The target was Immunity protein 22 from Flavobacteriales.

Target sequence: MNPPQQLLKNLFWNFNQDKFSSQQDFENELVNYNELISKGKENVDLSEIILNCPKIVVQYSYWNEEEDDDIERDFLVEANNASNFTTGELLFKIHNEVCESLANDDHIFFEGLELWKEDHPDFSGVPFCFLLQGS

Starting minibinder sequence: MSKEAKELIKKGRELYEEVIAENPDKALEIYMKFRLFKYNVRSKGEEEYPKIFEKFVKQMDKVKQ

In silico complex, binder last:
Amino acid sequence: MNPPQQLLKNLFWNFNQDKFSSQQDFENELVNYNELISKGKENVDLSEIILNCPKIVVQYSYWNEEEDDDIERDFLVEANNASNFTTGELLFKIHNEVCESLANDDHIFFEGLELWKEDHPDFSGVPFCFLLQGS
Amino acid sequence: MSKEAKELIKKGRELYEEVIAENPDKALEIYMKFRLFKYNVRSKGEEEYPKIFEKFVKQMDKVKQ
Repeated sequence: MNPPQQLLKNLFWNFNQDKFSSQQDFENELVNYNELISKGKENVDLSEIILNCPKIVVQYSYWNEEEDDDIERDFLVEANNASNFTTGELLFKIHNEVCESLANDDHIFFEGLELWKEDHPDFSGVPFCFLLQGS
Repeated sequence: MSKEAKELIKKGRELYEEVIAENPDKALEIYMKFRLFKYNVRSKGEEEYPKIFEKFVKQMDKVKQ
């Protein structure tokens, strides 16, 4: 059995921030955030193509007081060019989808993406990943 | 979420907790399979619950191998 593939493990981000109105504004803050964190730093190339697919399903989770449990949510992300994602585009779209759900959560730090080797139960033929969230 | 869904998730969690405690070297895989189990319970109808649980049990048995 092949191990799951993890992406963007050396990229740092905190989802406890408002939505960004543009990808450029998000990318500026992402670069600034990574420059402020000193460990293992190399230049972050947000224009690098990280996924060669037109869309991907992402699952994240947040704590729900009423359910006394973490609630999983899955969402489809579509690349602007219908072909591939840069690092900046992918994380921008993930941030704007998850930031409101994570505003009151304690696992708000981006820790990478886990590419899953099995199809998503509801999106056959579409790559599927888990958002890795830390505290 | 329905009472039936909550009870099934509780049953699955009991199995999950046992398997992850005994197999810490596979903790991430076990956790992600449990998350998919919860997603399936919440997104499917009660008629699917026996199949969902049976699949999860088989997945947990495979991890032990």

All structures and outcomes were computed rather than measured, with each change in predicted binding reflecting how a structure prediction model scored the variant's interface.

## Step 1: K33Y/K62E

In the starting design, the first reference, K33 on the binder's helix 2 rested against target W116, while K62 on helix 3 had no lasting target contact. K33Y/K62E was superior by the score and became the reference. Y33 kept W116 and hydrogen-bonded to target K117, which also gained a salt bridge with binder E29. These additions suggest that position 33 mattered more than position 62.

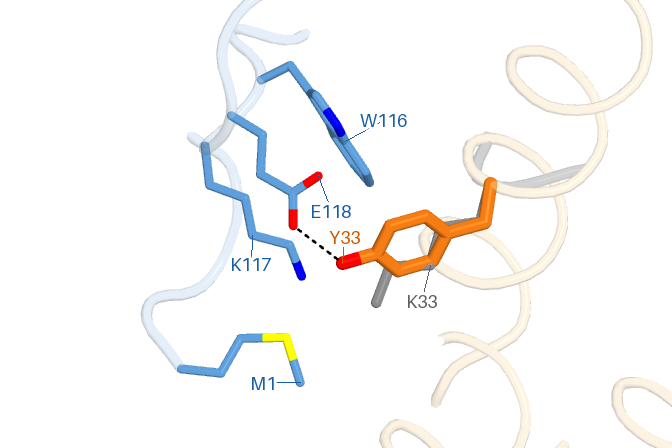
K33Y, with the old side chain in gray, the new one in orange, and target residues including W116, K117 and E118 in blue. Throughout, dashed lines are the polar contacts of just the one model drawn; the text follows the consensus of the predictions, so the two can differ.

## Step 2: R35F/N40H

On helix 2, R35 hydrogen-bonded to target Q59 and lay against target E72, while N40 grazed target P121. R35F/N40H proved far inferior by the score and was dropped. The model could not place the binder confidently, perhaps because phenylalanine cannot supply arginine's hydrogen bond.

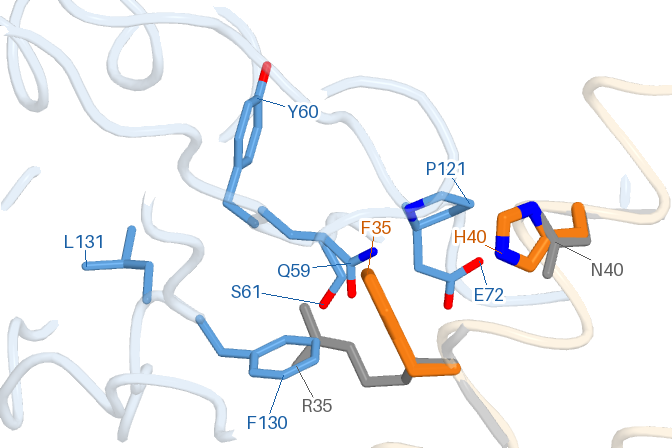
R35F/N40H overlaid on the reference pose, near target Q59, E72 and P121.

## Step 3: E29M/K44E

Both original residues formed salt bridges, E29 on helix 2 with target K117 and the loop residue K44 with target D122. By the score, E29M/K44E was far inferior, so the reference stood. No reliable binding arrangement emerged, plausibly because two charge pairs disappeared together.

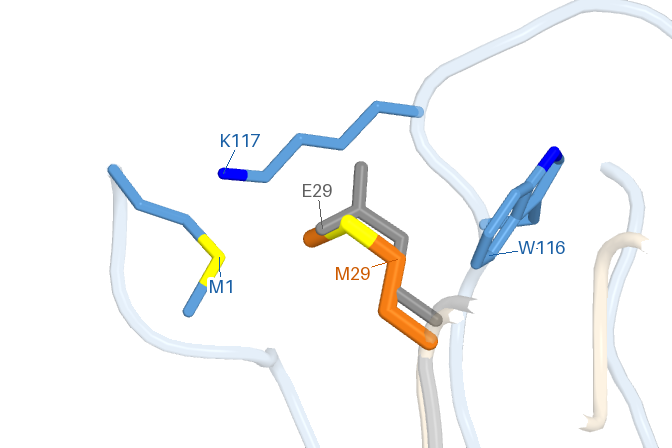
E29M beside target W116 and K117.

## Step 4: E29V/M32D/R42N

Along helix 2, E29 paired with target K117 and M32 covered target W116 and F130. R42 formed salt bridges with target D69 and E72, hydrogen-bonded to the D70 backbone and leaned on I71. The triple substitution was far inferior by the score and was discarded. Its placement was uncertain. Putting a charge against aromatic rings or removing arginine from an acidic patch could each have been costly.

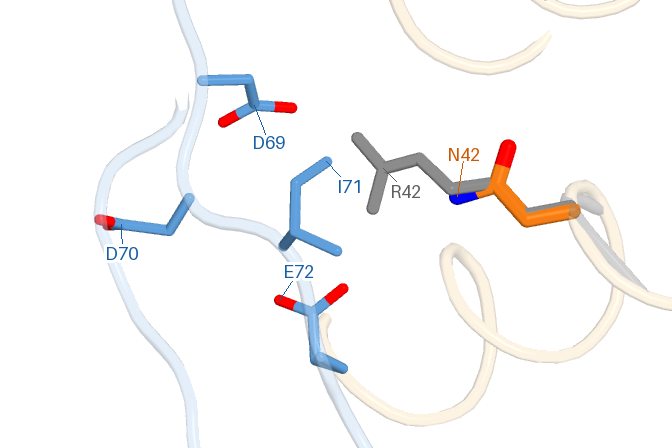
R42N superimposed on the reference pose, with target D69, D70, I71 and E72.

## Step 5: Y39F/K58R

Y39 on helix 2 sat against target D74, H120 and P121 and hydrogen-bonded to D122. K58 on helix 3 had no stable target partner. Y39F/K58R came out inferior by the score and was not kept. F39 retained only D74 and H120, and R58 stayed uninvolved, which points to the tyrosine hydroxyl as useful.

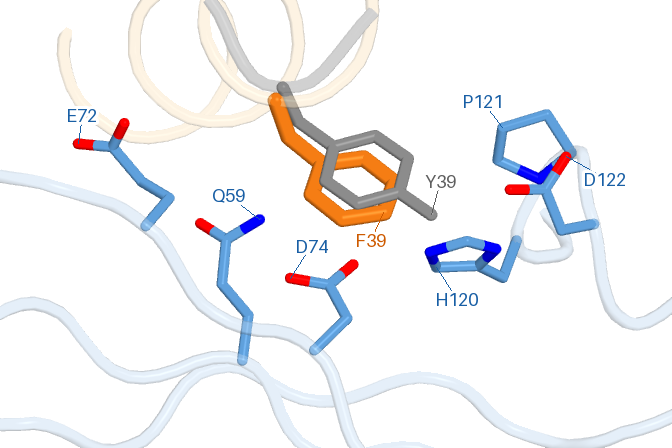
Y39F among target D74, H120, P121 and D122.

## Step 6: L28F/K44E

L28 on helix 2 only brushed target Q6 and E114, whereas K44 paired with target D122. The reference remained, as L28F/K44E was inferior by the score. F28 settled against target E114 and L132, but E44 brought a negative charge close to D122. That repulsion probably outweighed any benefit from the extra packing.

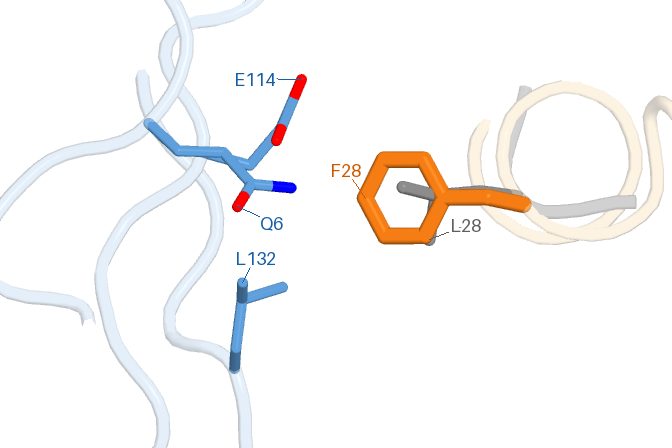
L28F with target Q6, E114 and L132.

## Step 7: M1S/M32F

The binder's terminal M1 skimmed target E67, and M32 lay on target W116 and F130. M1S/M32F was superior by the score and was carried forward. F32 kept both aromatic partners and added target E114 and L132. S1 remained marginal, although binder K6 now packed against E67. Broader coverage of the largely hydrophobic patch may have helped, but neither substitution was tested alone.

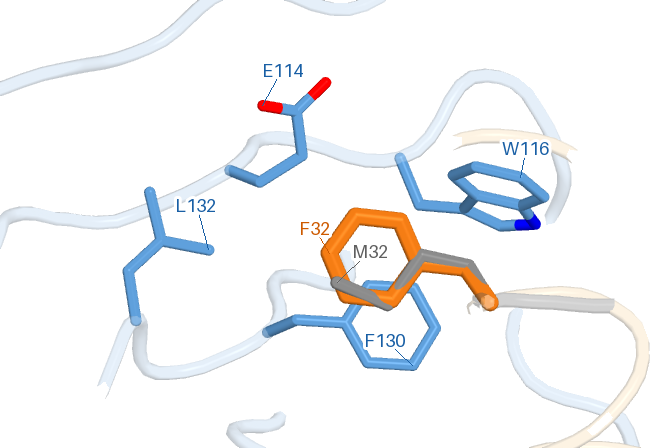
M32F facing target E114, W116, F130 and L132.

## Step 8: E29D/L36K

E29 lay against target K117 in a salt bridge, and L36 on helix 2 nestled among target W116, F128 and F130. Far inferior by the score, E29D/L36K was set aside. The model found no dependable pose. A likely cause was the cost of burying lysine's charge among three aromatic rings.

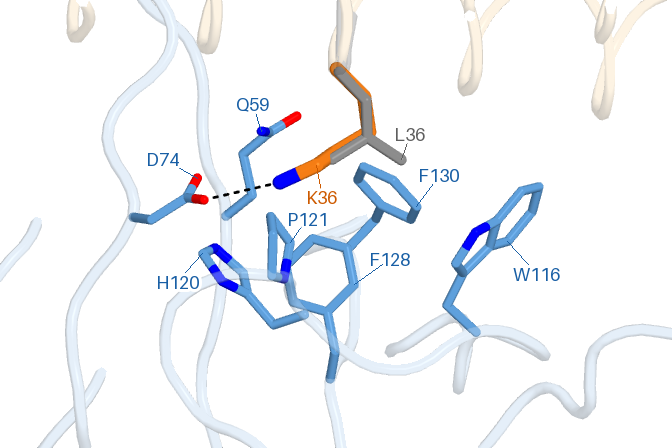
L36K near target W116, F128 and F130.

## Step 9: S1R/F32W

S1 made only glancing contact with target E67, while F32 spanned target E114, W116, F130 and L132. S1R/F32W was about level by the score, leaving the reference unchanged. W32 kept those partners and added a hydrogen bond to E114, but R1 made no steady contact and binder Y33 lost its packing against target K117. Small gains and losses may have cancelled.

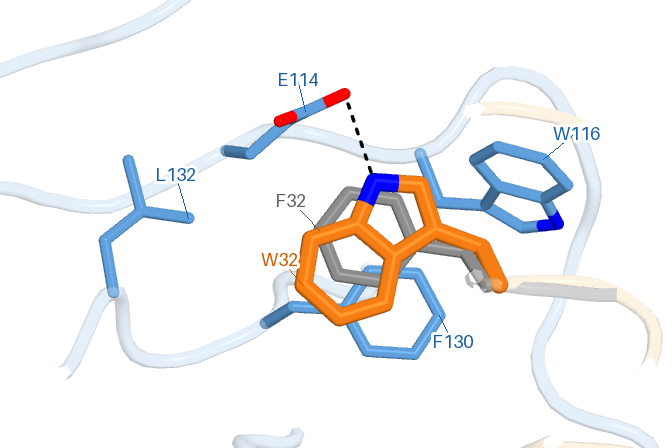
F32W beside target E114, W116, F130 and L132.

## Step 10: I9Y/Y33W

I9 on helix 1 grazed target D69. In the current reference, Y33 lay along target W116, K117 and E118, hydrogen-bonding to the last. I9Y/Y33W turned out far inferior by the score and was dropped. Y9 had no lasting contact, and W33 kept the packing without the hydrogen bond. Binder E29 reached W116, but binder K6 lost its packing on target E67 and binder R42 its salt bridge to D69. The bulkier rings may have shifted the binder.

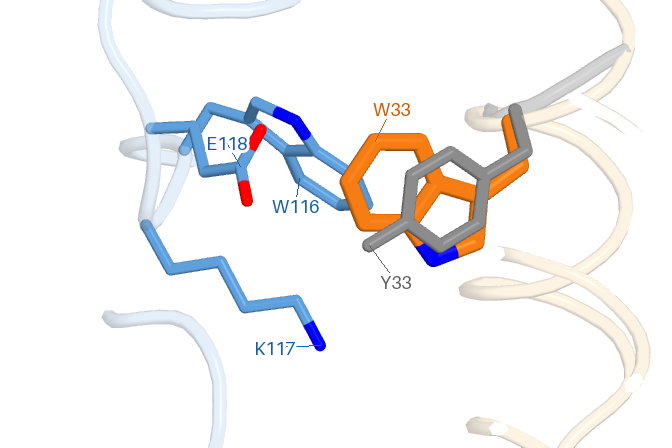
Y33W alongside target W116, K117 and E118.

## Step 11: R35L/Q59A

R35 engaged target Q59 and E72, while the binder's own Q59, on helix 3, scarcely reached target E118. By the score, R35L/Q59A was far inferior, and the reference held. As in step 2, a hydrophobic residue at 35 came with an uncertain pose, suggesting that this site favored arginine's long, polar side chain.

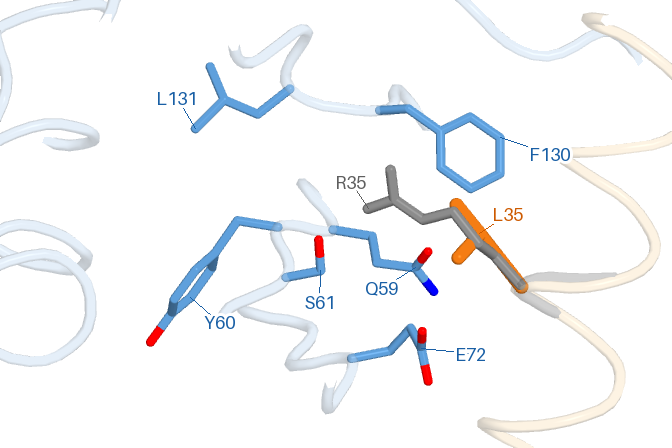
R35L laid over the reference pose, near target Q59, E72 and F130.

## Step 12: E29Y/L36K

This pair again replaced E29, the partner of target K117, and L36, which met target W116, F128 and F130. The variant was far inferior by the score and was discarded. It could not be positioned with confidence. L36K, shared with step 8, was the natural suspect, though position 29 changed both times.

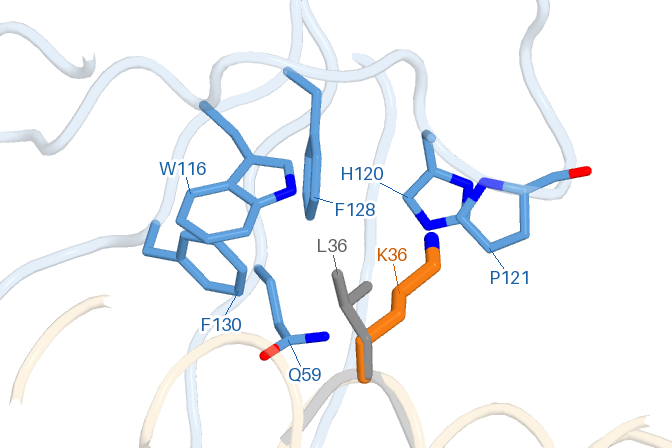
L36K overlaid on the reference pose, among target W116, F128 and F130.

## Step 13: E29W/Y39W

Tryptophans replaced E29, paired with target K117, and Y39, which touched target D74, H120 and P121 and hydrogen-bonded to D122. The result, far inferior by the score, was not retained. W29 only skimmed target W116 and K117. W39 packed more widely but hydrogen-bonded to D74 instead of D122. Binder R35 gained target F130, while binder Y33 lost its K117 packing and its bond to target E118. Added bulk apparently could not make up for the lost polar pairings.

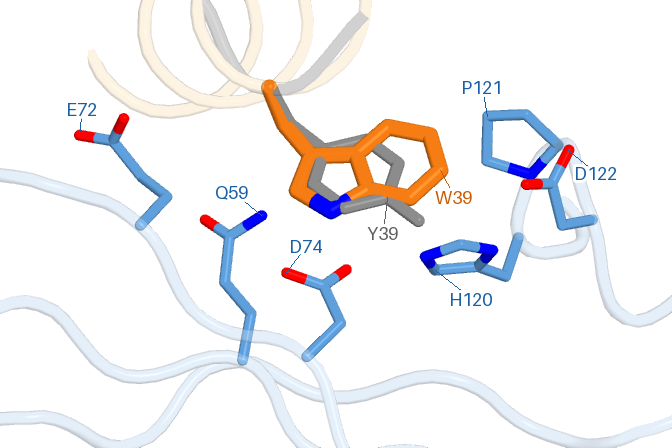
Y39W with target E72, D74, H120, P121 and D122.

## Step 14: S1A/Y33F/R42E

S1 brushed target E67, Y33 contacted target W116 through E118, and R42 engaged the target stretch from D69 to E72. S1A/Y33F/R42E was far inferior by the score, so the reference stayed. A1 gained a backbone hydrogen bond to E67, but F33 lacked the hydrogen bond to E118. E42 bonded to the E72 backbone, yet lost both salt bridges and sat near that residue's negative charge. The charge reversal was probably the largest cost.

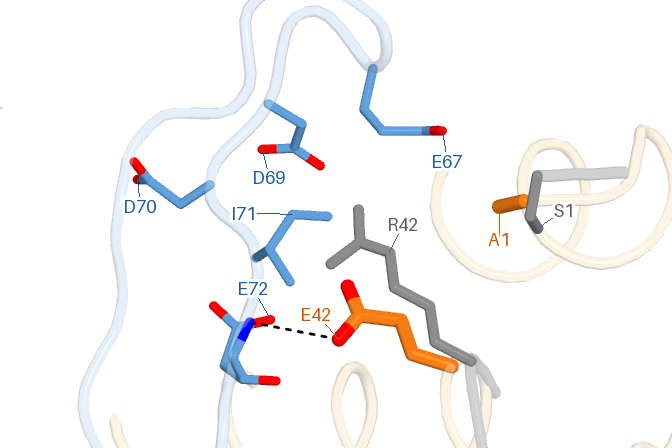
R42E and S1A near target E67, D69, D70 and E72.

## Step 15: K10A/F32L/K44R

K10 on helix 1 had no steady target partner, F32 covered target E114, W116, F130 and L132, and K44 paired with target D122. Superior by the score, K10A/F32L/K44R became the reference. A10 stayed off the interface, L32 kept all but L132, and R44 preserved the salt bridge. Binder R35 gained a hydrogen bond to the target Q59 backbone, while binder Y33 lost its bond to target E118. A ring at 32 thus seemed unnecessary, though the contacts did not single out the source of the gain.

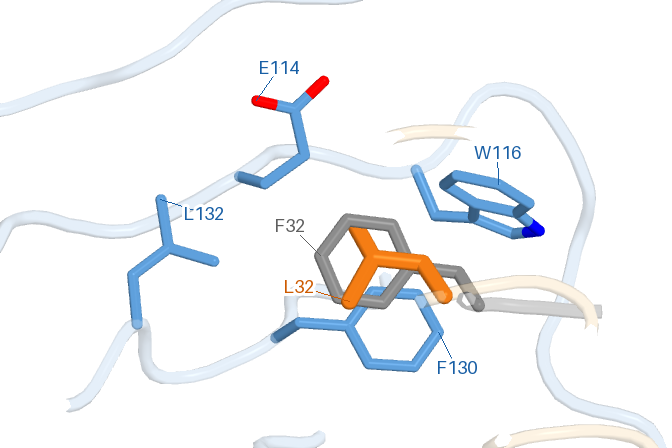
F32L facing target E114, W116, F130 and L132.

## Step 16: L28V/R44N

L28 now rested on target L132, and R44 formed the salt bridge with target D122. L28V/R44N proved far inferior by the score and was dropped. Neither shorter side chain kept a stable target contact, so lost reach and lost charge may both have contributed.

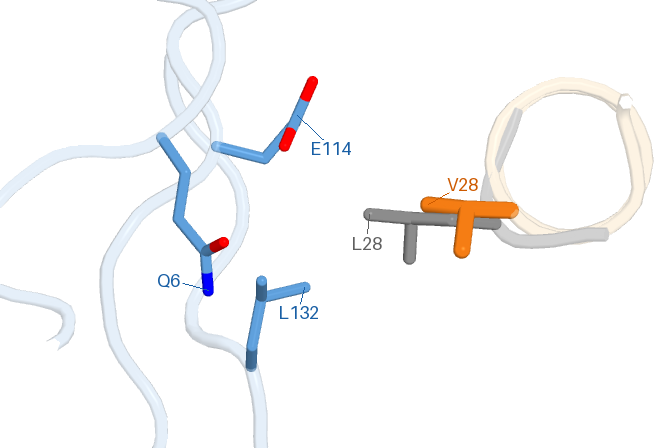
L28V near target Q6, E114 and L132.

## Step 17: K3E/Y33R

K3 on helix 1 made no lasting target contact, while Y33 lay against target W116 and K117 and hydrogen-bonded to the latter. K3E/Y33R was superior by the score and was kept. E3 remained uninvolved, and R33 stayed on W116 while forming a salt bridge with target E118. Arginine probably suited the site because it can lie along a ring while presenting its charge to a nearby acid.

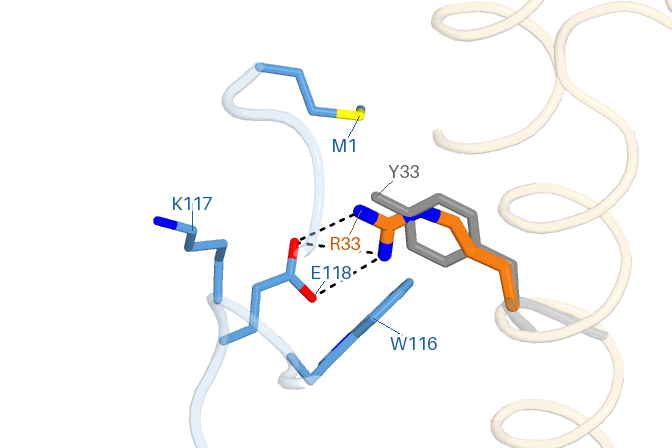
Y33R beside target W116, K117 and E118.

## The resulting design

The best design came from step 17 and was far superior to the start by the score, with a confidently predicted interface. Relative to the start, it carried M1S/K3E/K10A/M32L/K33R/K44R/K62E.

Final sequence: SSEEAKELIAKGRELYEEVIAENPDKALEIYLRFRLFKYNVRSRGEEEYPKIFEKFVKQMDEVKQ

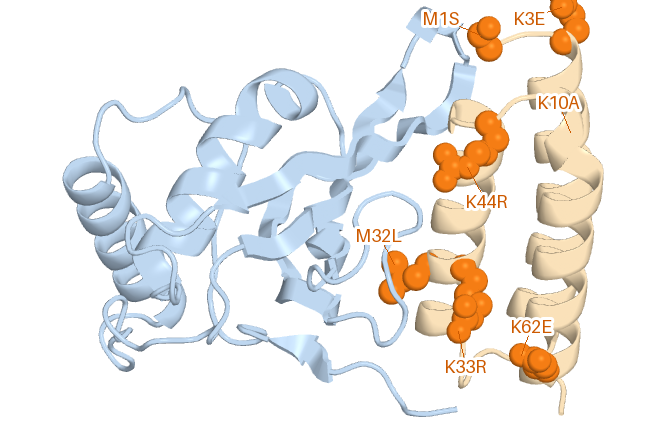
The whole final complex, with the target in pale blue, the binder in pale orange and side chains that differ from the start as orange spheres.

The predictions favored an interface carried by binder helix 2, with a hydrophobic center flanked by positive charges. Positions 32 and 36 covered the target's aromatic patch of W116, F128 and F130. Leucine served at both, and 32 also accepted aromatic rings. Position 33 did best with arginine reaching target E118, position 35 with arginine bonding to target Q59, and position 39 with tyrosine bonding to target D122. Binder R13, K38 and R42 complemented the acidic patch at target D69 and E72, while lysine or arginine at 44 paired with D122. Binder K6 touched target E67, but like R13 and K38 it was never varied.

The predictions disfavored variants with charges at 32 or 36, hydrophobic residues at 35, acids or asparagine at 42 or 44, tryptophan at 33, or other rings at 39. Every variant that replaced binder E29 also fared poorly. Because substitutions always came in groups, each of these preferences remains an inference.